The target is a DUF3168 domain-containing protein.

Target sequence: MIEPLIVEHLSDKLSVFVGLEHPDKKQDSYVVFEKTGSTRSNHLIGSMFAFQSYANSKFEASVLNQKVIDAILSLEHFNRVVSVKLNSDYDFTDTETKRYRYQAVFLIKHY

Starting binder, a nanobody numbered sequentially along its chain: EVQLQESGGGLVQAGGSLRLSCAASGRTTNFFTEGWFRQAPGKEREFVAEILRSLGYKYYADSVKGRFTISRDNAKNTVYLQMNSLKPEDTAVYYCAAAVRLSNYQSYWGQGTQVTVSS

Structure prediction before any mutation:
């Protein structure tokens, strides 16, 4: 599974909490991500991931989202990663809860 | 600059064991990932095992899980692949691989060591 590599990489590049689940303690800004699907062919795995960047404002969430995008694109430098493609990114704010967030969806091909 | 040199390959009978070593020289304190890949003649290169340097998470291809063990000696800047219960289908050139933590991550590959498993 590629998720531990992603957690360590994003944690190295970002100054906020990064994880597969929401943080236990309240954070002003943080990133969570989840696998939304995968395919397997021979020795390669295509994994679709959704990265959610939370912050106290729409602007701050968009800035964090861009940092996540740049960091995830840099995964191509790892031996186990074959390719990284940004599928889409967009404002994903839930204004009812005042949880500002952006979502970036990536296809990552890896071993 | 990082250089990776594999050793420990050779000929072994099925059911036997080998231990591969990958000695690193250069700026080795910046390693982020270290691992092993293999390639048999006429086949695509395949992943074997990886260890993450920070927390030591280990990952194995399904074909080797339970038989192979990756480990690291930080003092020697060396990663090992212990290969047990070897099968003829494990015959391949084994490559050490590493990614380093610099301002921009960069990956390195060794020259390979031959492992031949006879029946």

Every structure and every effect on binding described here is a computed prediction, not a measurement.

## Variant 1: F32→K

The binder's F32, in CDR1, rests against target residues L5, E8, H9, D12 and F78. Could F32→K cost the binder some of its grip? No, the predicted grip stays about as before, and the starting design remains the baseline.

The lysine keeps the contact with target F78 and forms a salt bridge with D12. That charge pair may make up for the packing lost with the ring.

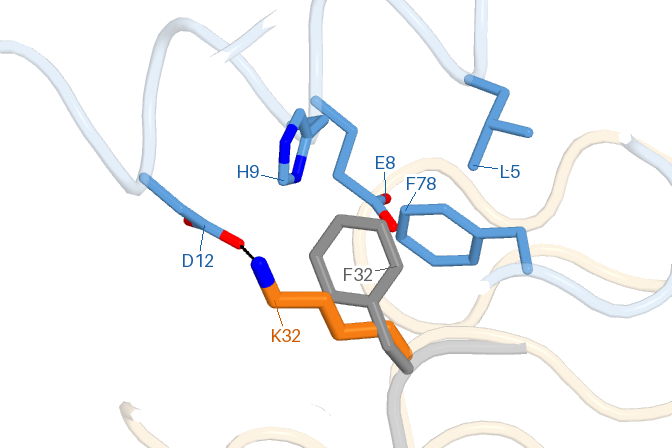
F32→K beside target L5, E8, H9, D12 and F78, with the old side chain gray, the new one orange and target residues blue. The close-ups each come from a single predicted structure, whose polar contacts are dashed; the discussion ignores those that don't recur across predictions.

## Variant 2: E50→D and A99→D

Binder E50, in CDR2, forms a salt bridge with target R80, while A99, in CDR3, touches target F78 and hydrogen-bonds to N79 through its own backbone. Is binding preserved with E50→D and A99→D? Preserved and improved, the prediction says, so both join the baseline.

D50 keeps the salt bridge, and D99 hydrogen-bonds to both the backbone and side chain of target N79. Elsewhere, binder Y105 gains hydrogen bonds to target K13 and S74. Short acids seem to suit this polar loop, though neither substitution can take sole credit.

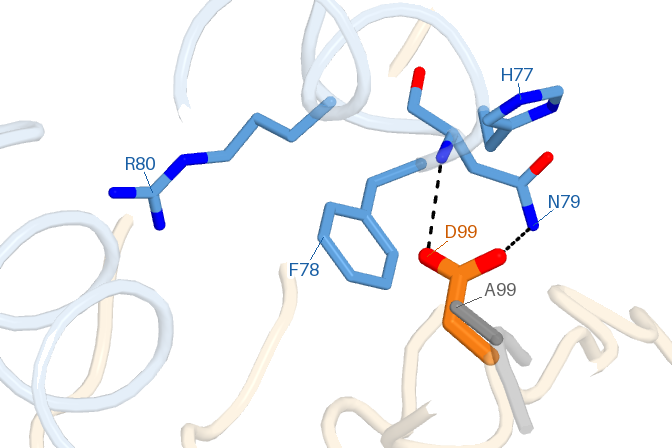
A99→D beside target H77, F78, N79 and R80.

## Variant 3: F32→H

How's binding affected by F32→H, which replaces the binder ring lying against target L5, E8, H9 and F78? Negatively, and by a large predicted margin.

Histidine hydrogen-bonds to target E8 but no longer touches H9. Perhaps a polar ring packs less well here and, unlike lysine, has no salt bridge to target D12 to compensate.

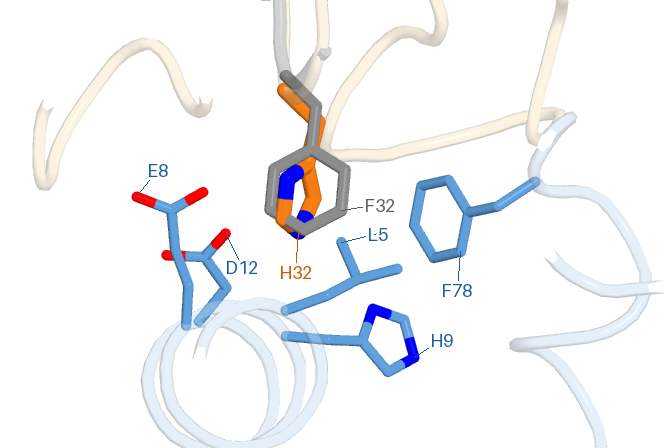
F32→H among target L5, E8, H9, D12 and F78.

## Variant 4: F32→K and Y59→K

Binder F32 covers target L5, E8, H9 and F78, while Y59, in CDR2, touches target R80 and Y111 and hydrogen-bonds to the latter's backbone. Could F32→K with Y59→K weaken the hold? Yes, the modelled hold loosens sharply.

K32 again pairs with target D12, but K59 loses Y111 and brings a positive charge near target R40. Repulsion is a plausible cause, although F32→K was tolerated on a different baseline and can't be cleared.

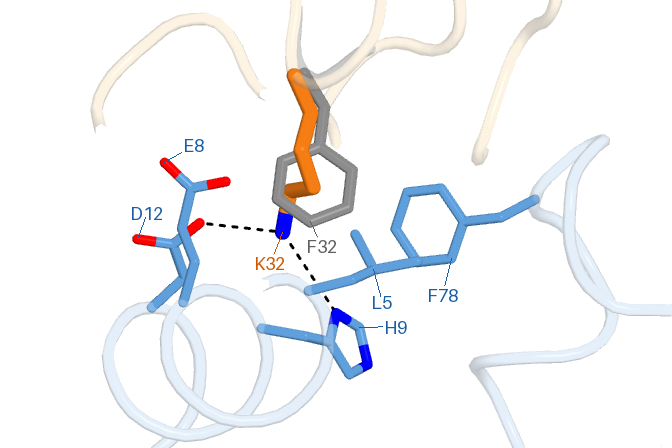
F32→K with target L5, E8, H9, D12 and F78.

## Variant 5: S54→G and D99→R

Binder S54, in CDR2, only grazes target E8, whereas D99 hydrogen-bonds to target N79. Is binding preserved with S54→G and D99→R? No, it's predicted to be greatly reduced.

The variant has no reliable bound position from which to read contacts. Arginine may be too long and too positive for a site near target R80, and glycine could also make CDR2 floppier.

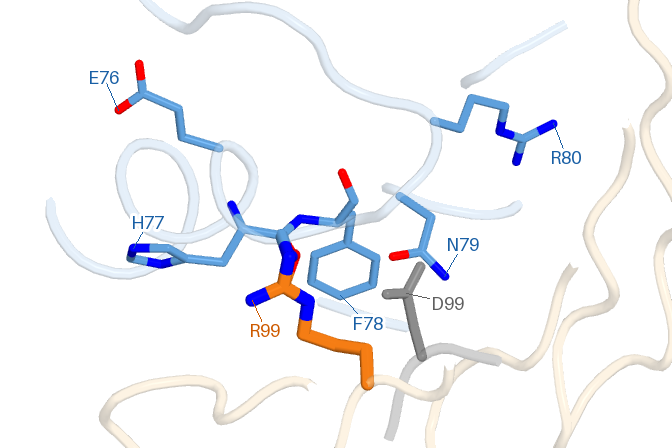
D99→R near target E76, H77, F78, N79 and R80.

## Variant 6: L102→I and S107→Y

In the binder's CDR3, L102 makes no lasting contact and S107 just brushes target H77 and N79. How's binding affected by L102→I and S107→Y? Negatively, according to the prediction.

Y107 settles against target N79, while binder Y105 loses its hydrogen bond to target S74 and gains one to H9. The added bulk may nudge CDR3 out of its preferred position.

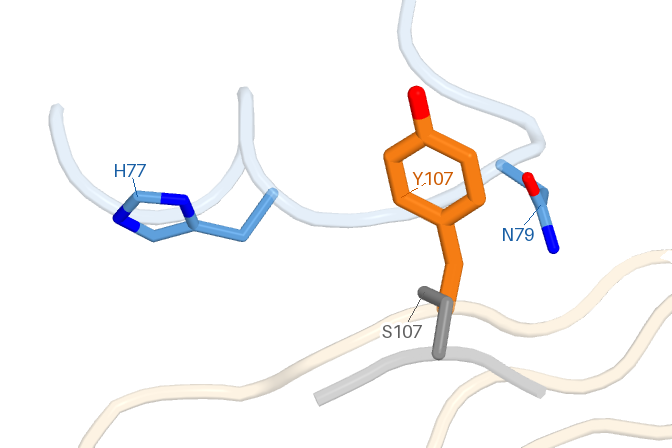
S107→Y beside target H77 and N79.

## Variant 7: D50→Y and Y105→N

Binder D50 pairs with target R80, and Y105 nestles among target H9, K13, S74, H77 and F78. Could D50→Y with Y105→N cost some grip? Yes, the computed grip is far looser.

No dependable bound arrangement emerges. Removing a salt-bridging acid and a broadly packed ring probably strips away two anchors, but their separate costs are unknown.

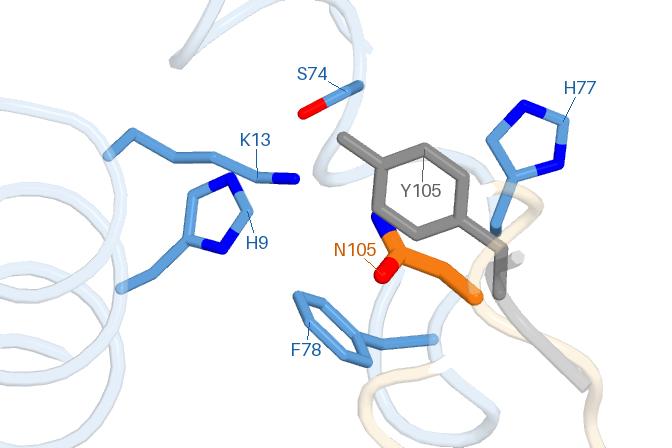
Y105→N among target H9, K13, S74, H77 and F78.

## Variant 8: L102→E

Is binding preserved with L102→E, at a binder position that has no regular partner on the target? Yes, predicted binding is essentially preserved, and the baseline keeps its leucine.

Glutamate finds no stable partner either. With neither side chain engaged, the switch from greasy to charged apparently matters little.

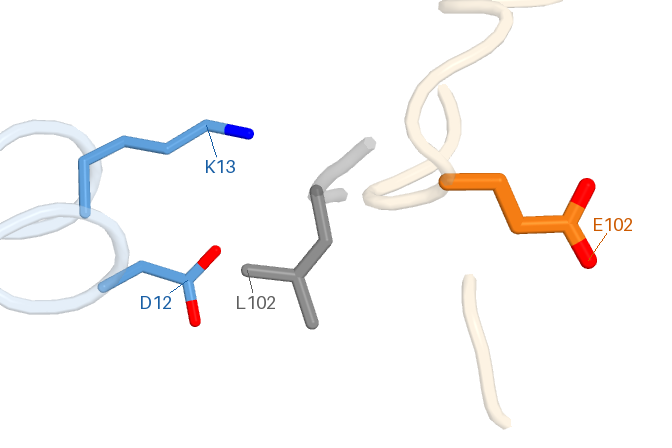
L102→E with target D12 and K13.

## Variant 9: L55→S

Binder L55, in CDR2, makes only glancing contact with target E8. How's binding affected by L55→S? Positively, in the model, and S55 enters the baseline.

Serine hydrogen-bonds to target E8 through both its hydroxyl and its backbone. Binder L52 now touches that glutamate too, although R101 loses a salt bridge to it. A small hydrogen-bond donor probably suits the carboxylate better than leucine's hydrocarbon does.

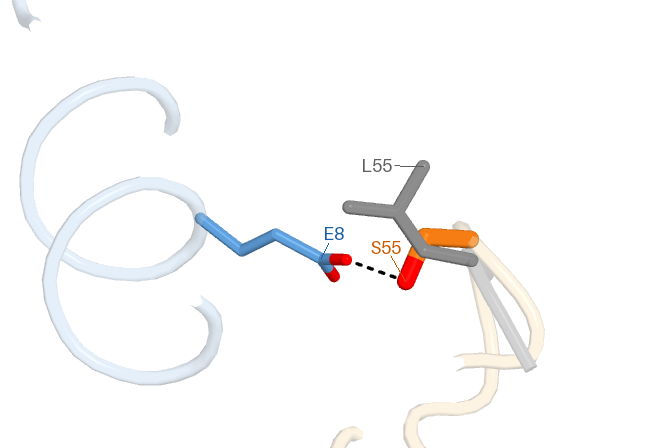
L55→S beside target E8.

## Variant 10: Y59→W and D99→L

Binder Y59 lies against target M1, R80 and Y111, while D99 touches target F78 and hydrogen-bonds to N79. Could Y59→W with D99→L loosen the grip? Yes, it is predicted to loosen.

Tryptophan reproduces the tyrosine's contacts, including the bond to the backbone of target Y111. Leucine keeps only target F78, since its side chain can't hydrogen-bond. Losing N79 is the likelier explanation, though the two substitutions aren't separated.

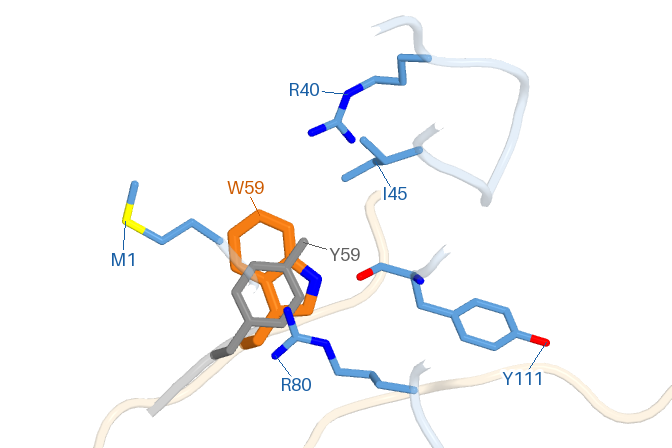
Y59→W among target M1, R40, I45, R80 and Y111.

## Variant 11: D50→E and D99→V

The binder's D50 and D99 hold target R80 and N79, respectively. Is binding preserved with D50→E and D99→V? No, computed binding drops steeply.

E50 maintains the salt bridge, but valine touches only target F78, and binder Y105 loses its hydrogen bonds to target K13 and S74. A new bond from binder S107 to target N79 seems unable to repair the thinned polar network.

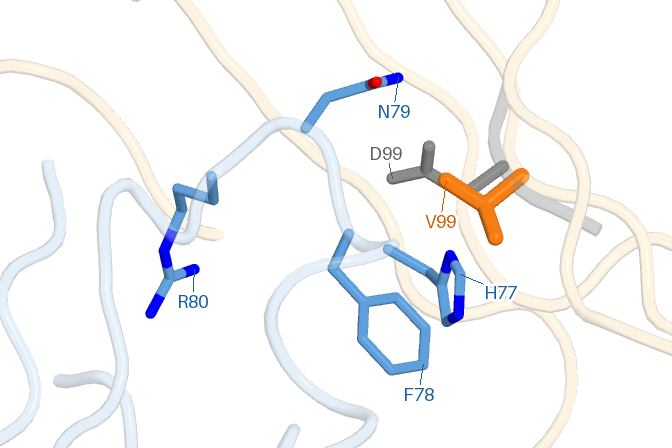
D99→V beside target H77, F78, N79 and R80.

## Variant 12: D50→E and D99→I

How's binding affected by D50→E and D99→I, which replace the same binder partners of target R80 and N79? Very negatively, the model suggests.

The salt bridge survives, and isoleucine reaches both target F78 and N79, but without hydrogen bonds. Binder Y105 again loses its bonds to target K13 and S74. Filling the space at position 99 appears insufficient, though the longer acid at 50 may contribute.

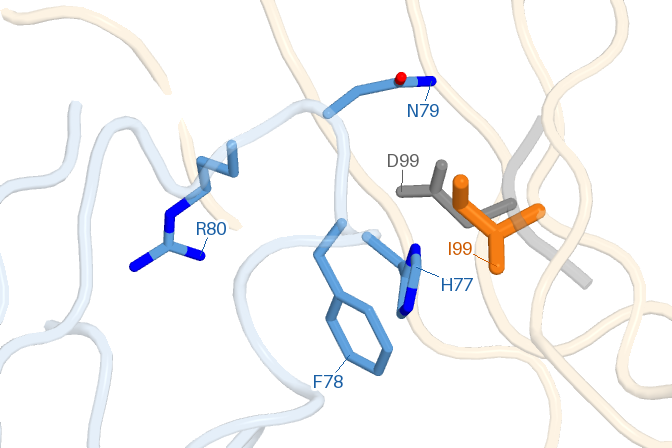
D99→I beside target H77, F78, N79 and R80.

## Variant 13: D50→R and L52→V

In CDR2, binder D50 pairs with target R80, and L52 leans on the target's helical residues P4, L5 and E8. Could D50→R with L52→V cost the binder some grip? Yes, much of the expected grip goes.

The model can't place this variant with confidence. Arginine would turn attraction to target R80 into repulsion, and the shorter valine may struggle to reach the helix.

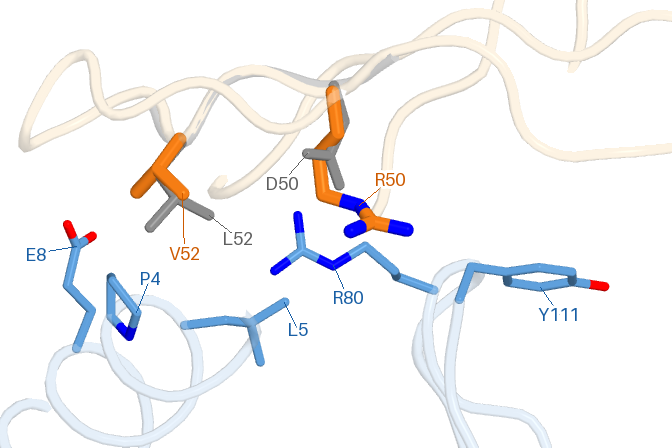
D50→R and L52→V laid onto the earlier design's pose, with target P4, L5, E8, R80 and Y111.

## Variant 14: S55→Y and D99→L

Binder S55 hydrogen-bonds to target E8, as D99 does to target N79. Is binding preserved with S55→Y and D99→L? No, it's reduced in the prediction.

Tyrosine merely skims target P4 and E8, and leucine touches only F78. Binder S54 picks up a bond to target E8, but that probably can't offset the hydrogen bonds lost at both substituted positions.

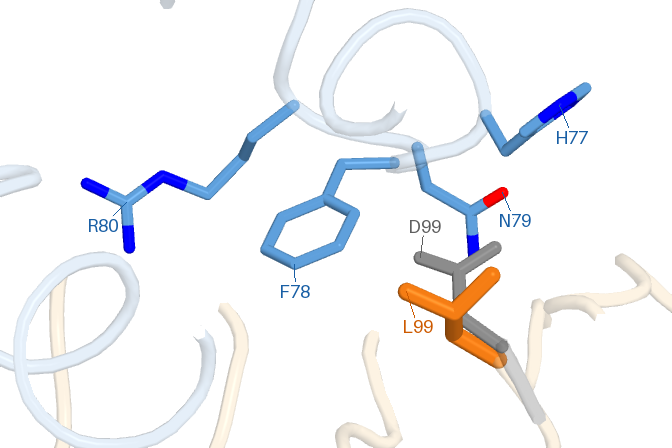
D99→L beside target H77, F78, N79 and R80.

## Variant 15: D50→G and Y105→D

Binder D50 bridges to target R80, while Y105 touches target H9, H77 and F78 and hydrogen-bonds to K13 and S74. How's binding affected by D50→G and Y105→D? Negatively, with a large predicted loss.

Glycine lets go of target R80, and so does binder F47. D105 gains a salt bridge to target K13 but loses H9 and S74. The new charge pair seems a poor trade for the old one plus the ring's packing.

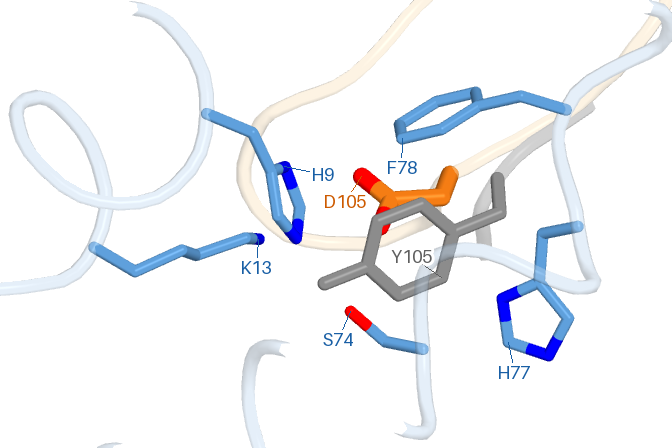
Y105→D among target H9, K13, S74, H77 and F78.

## Variant 16: V100→Y

Binder V100, in CDR3, hardly reaches target F78. Could V100→Y weaken the hold? No, the modelled hold stays much as before, and the baseline is unchanged.

Despite its size, tyrosine also only grazes target F78. This position probably lies at the rim of the interface, with room to spare.

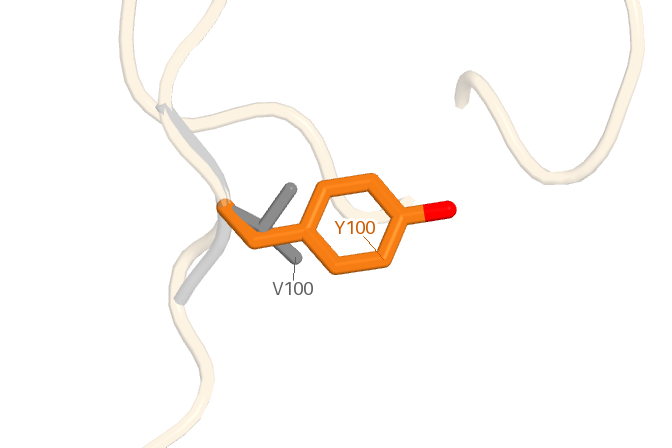
V100→Y, with no target residue close enough to be drawn.

## Variant 17: T33→F and D99→Q

Binder T33, in CDR1, lightly touches target L5, while D99 sits against target F78 and N79. Is binding preserved with T33→F and D99→Q? No, it's predicted to fall a long way.

F33 meets target L5 and F78, and glutamine keeps the hydrogen bonds to N79, though it packs less closely there. Binder S55 loses its backbone bond to target E8. These modest changes don't explain so large a loss, although crowding by two bigger side chains is possible.

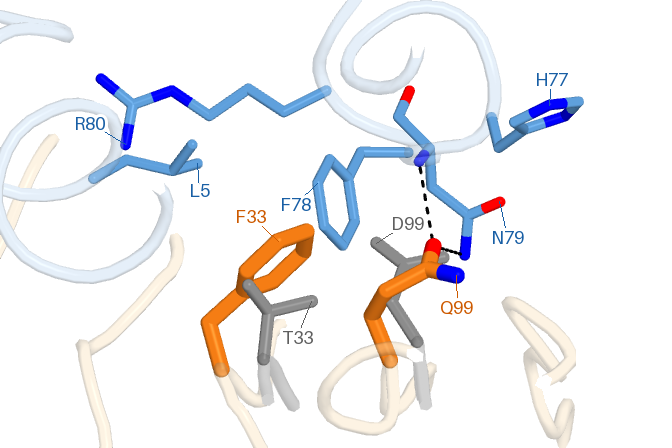
D99→Q and T33→F with target L5, H77, F78, N79 and R80.

## Variant 18: A97→Y and V100→Y

In CDR3, binder A97 and V100 make only faint contact with target N79 and F78, respectively. How's binding affected by A97→Y and V100→Y? Positively, by the prediction, and both pass into the baseline.

Y97 now lies against target N79, while Y100 stays marginal. Since V100→Y alone changes little, the gain probably comes from Y97 giving the asparagine a broad surface to rest on, though the tyrosines could cooperate.

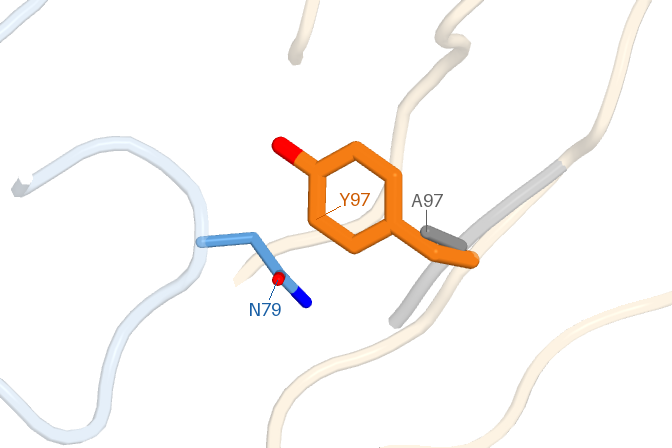
A97→Y beside target N79.

## Variant 19: F31→I and L102→G

Neither F31, in the binder's CDR1, nor L102 touches the target consistently. Could F31→I with L102→G cost any grip? No, the predicted grip is about the same, and neither is carried forward.

I31 remains unengaged and G102 only brushes target K13, suggesting that neither side chain does much at the interface.

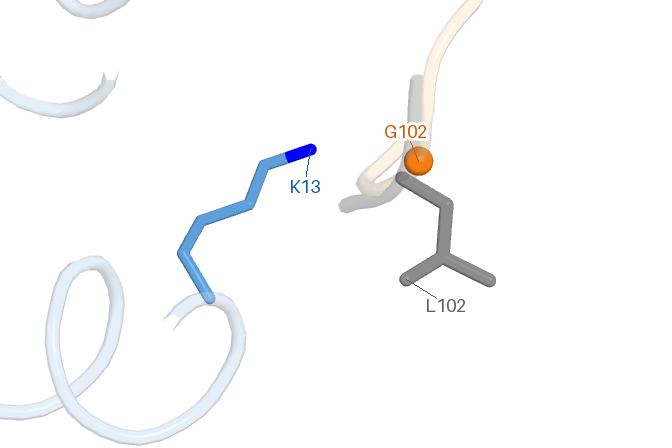
L102→G near target K13.

## What this target wants

The best design carries E50→D, L55→S, A97→Y, A99→D and V100→Y. It is predicted to bind far better than the starting nanobody, with a confidently modelled interface.

Final sequence: EVQLQESGGGLVQAGGSLRLSCAASGRTTNFFTEGWFRQAPGKEREFVADILRSSGYKYYADSVKGRFTISRDNAKNTVYLQMNSLKPEDTAVYYCYADYRLSNYQSYWGQGTQVTVSS

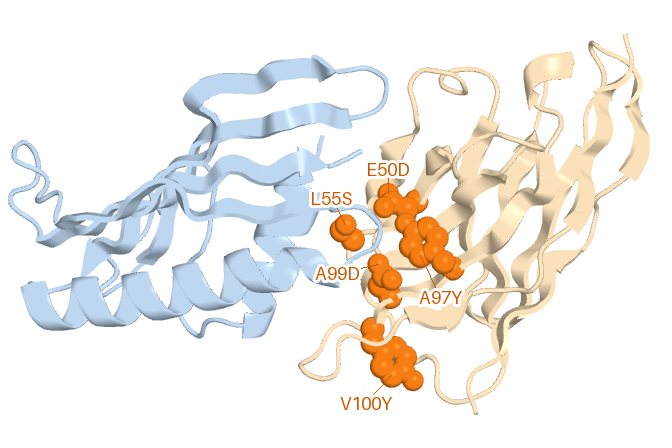
The whole final complex, with the target pale blue, the binder pale orange and side chains that differ from the start as orange spheres.

The predictions favor a binder that surrounds the target's F78, N79 and R80 loop with short acids and aromatic rings. Binder D50 pairs with target R80, and D99 hydrogen-bonds to target N79. Around them, binder F37, Y97 and W109 enclose that asparagine, while F47 and Y59 cover target R80 and Y111.

Along the target's helices, the favored binder has hydrophobic packing from F32 and L52, a small donor at 55 for target E8, and a tyrosine at 105 that both packs and hydrogen-bonds to target K13 and S74. Binder D62 and R101 add salt bridges to target R40 and D12, though neither is varied. Binder positions 31, 100 and 102 look more forgiving.

The predictions argue against histidine at binder position 32. With less certainty, because these substitutions come in pairs, they also disfavor positive charge at 50, 59 or 99, hydrophobic or longer replacements for D99, extra bulk at 33, 55 or 107, and losing the acid at 50 or the ring at 105.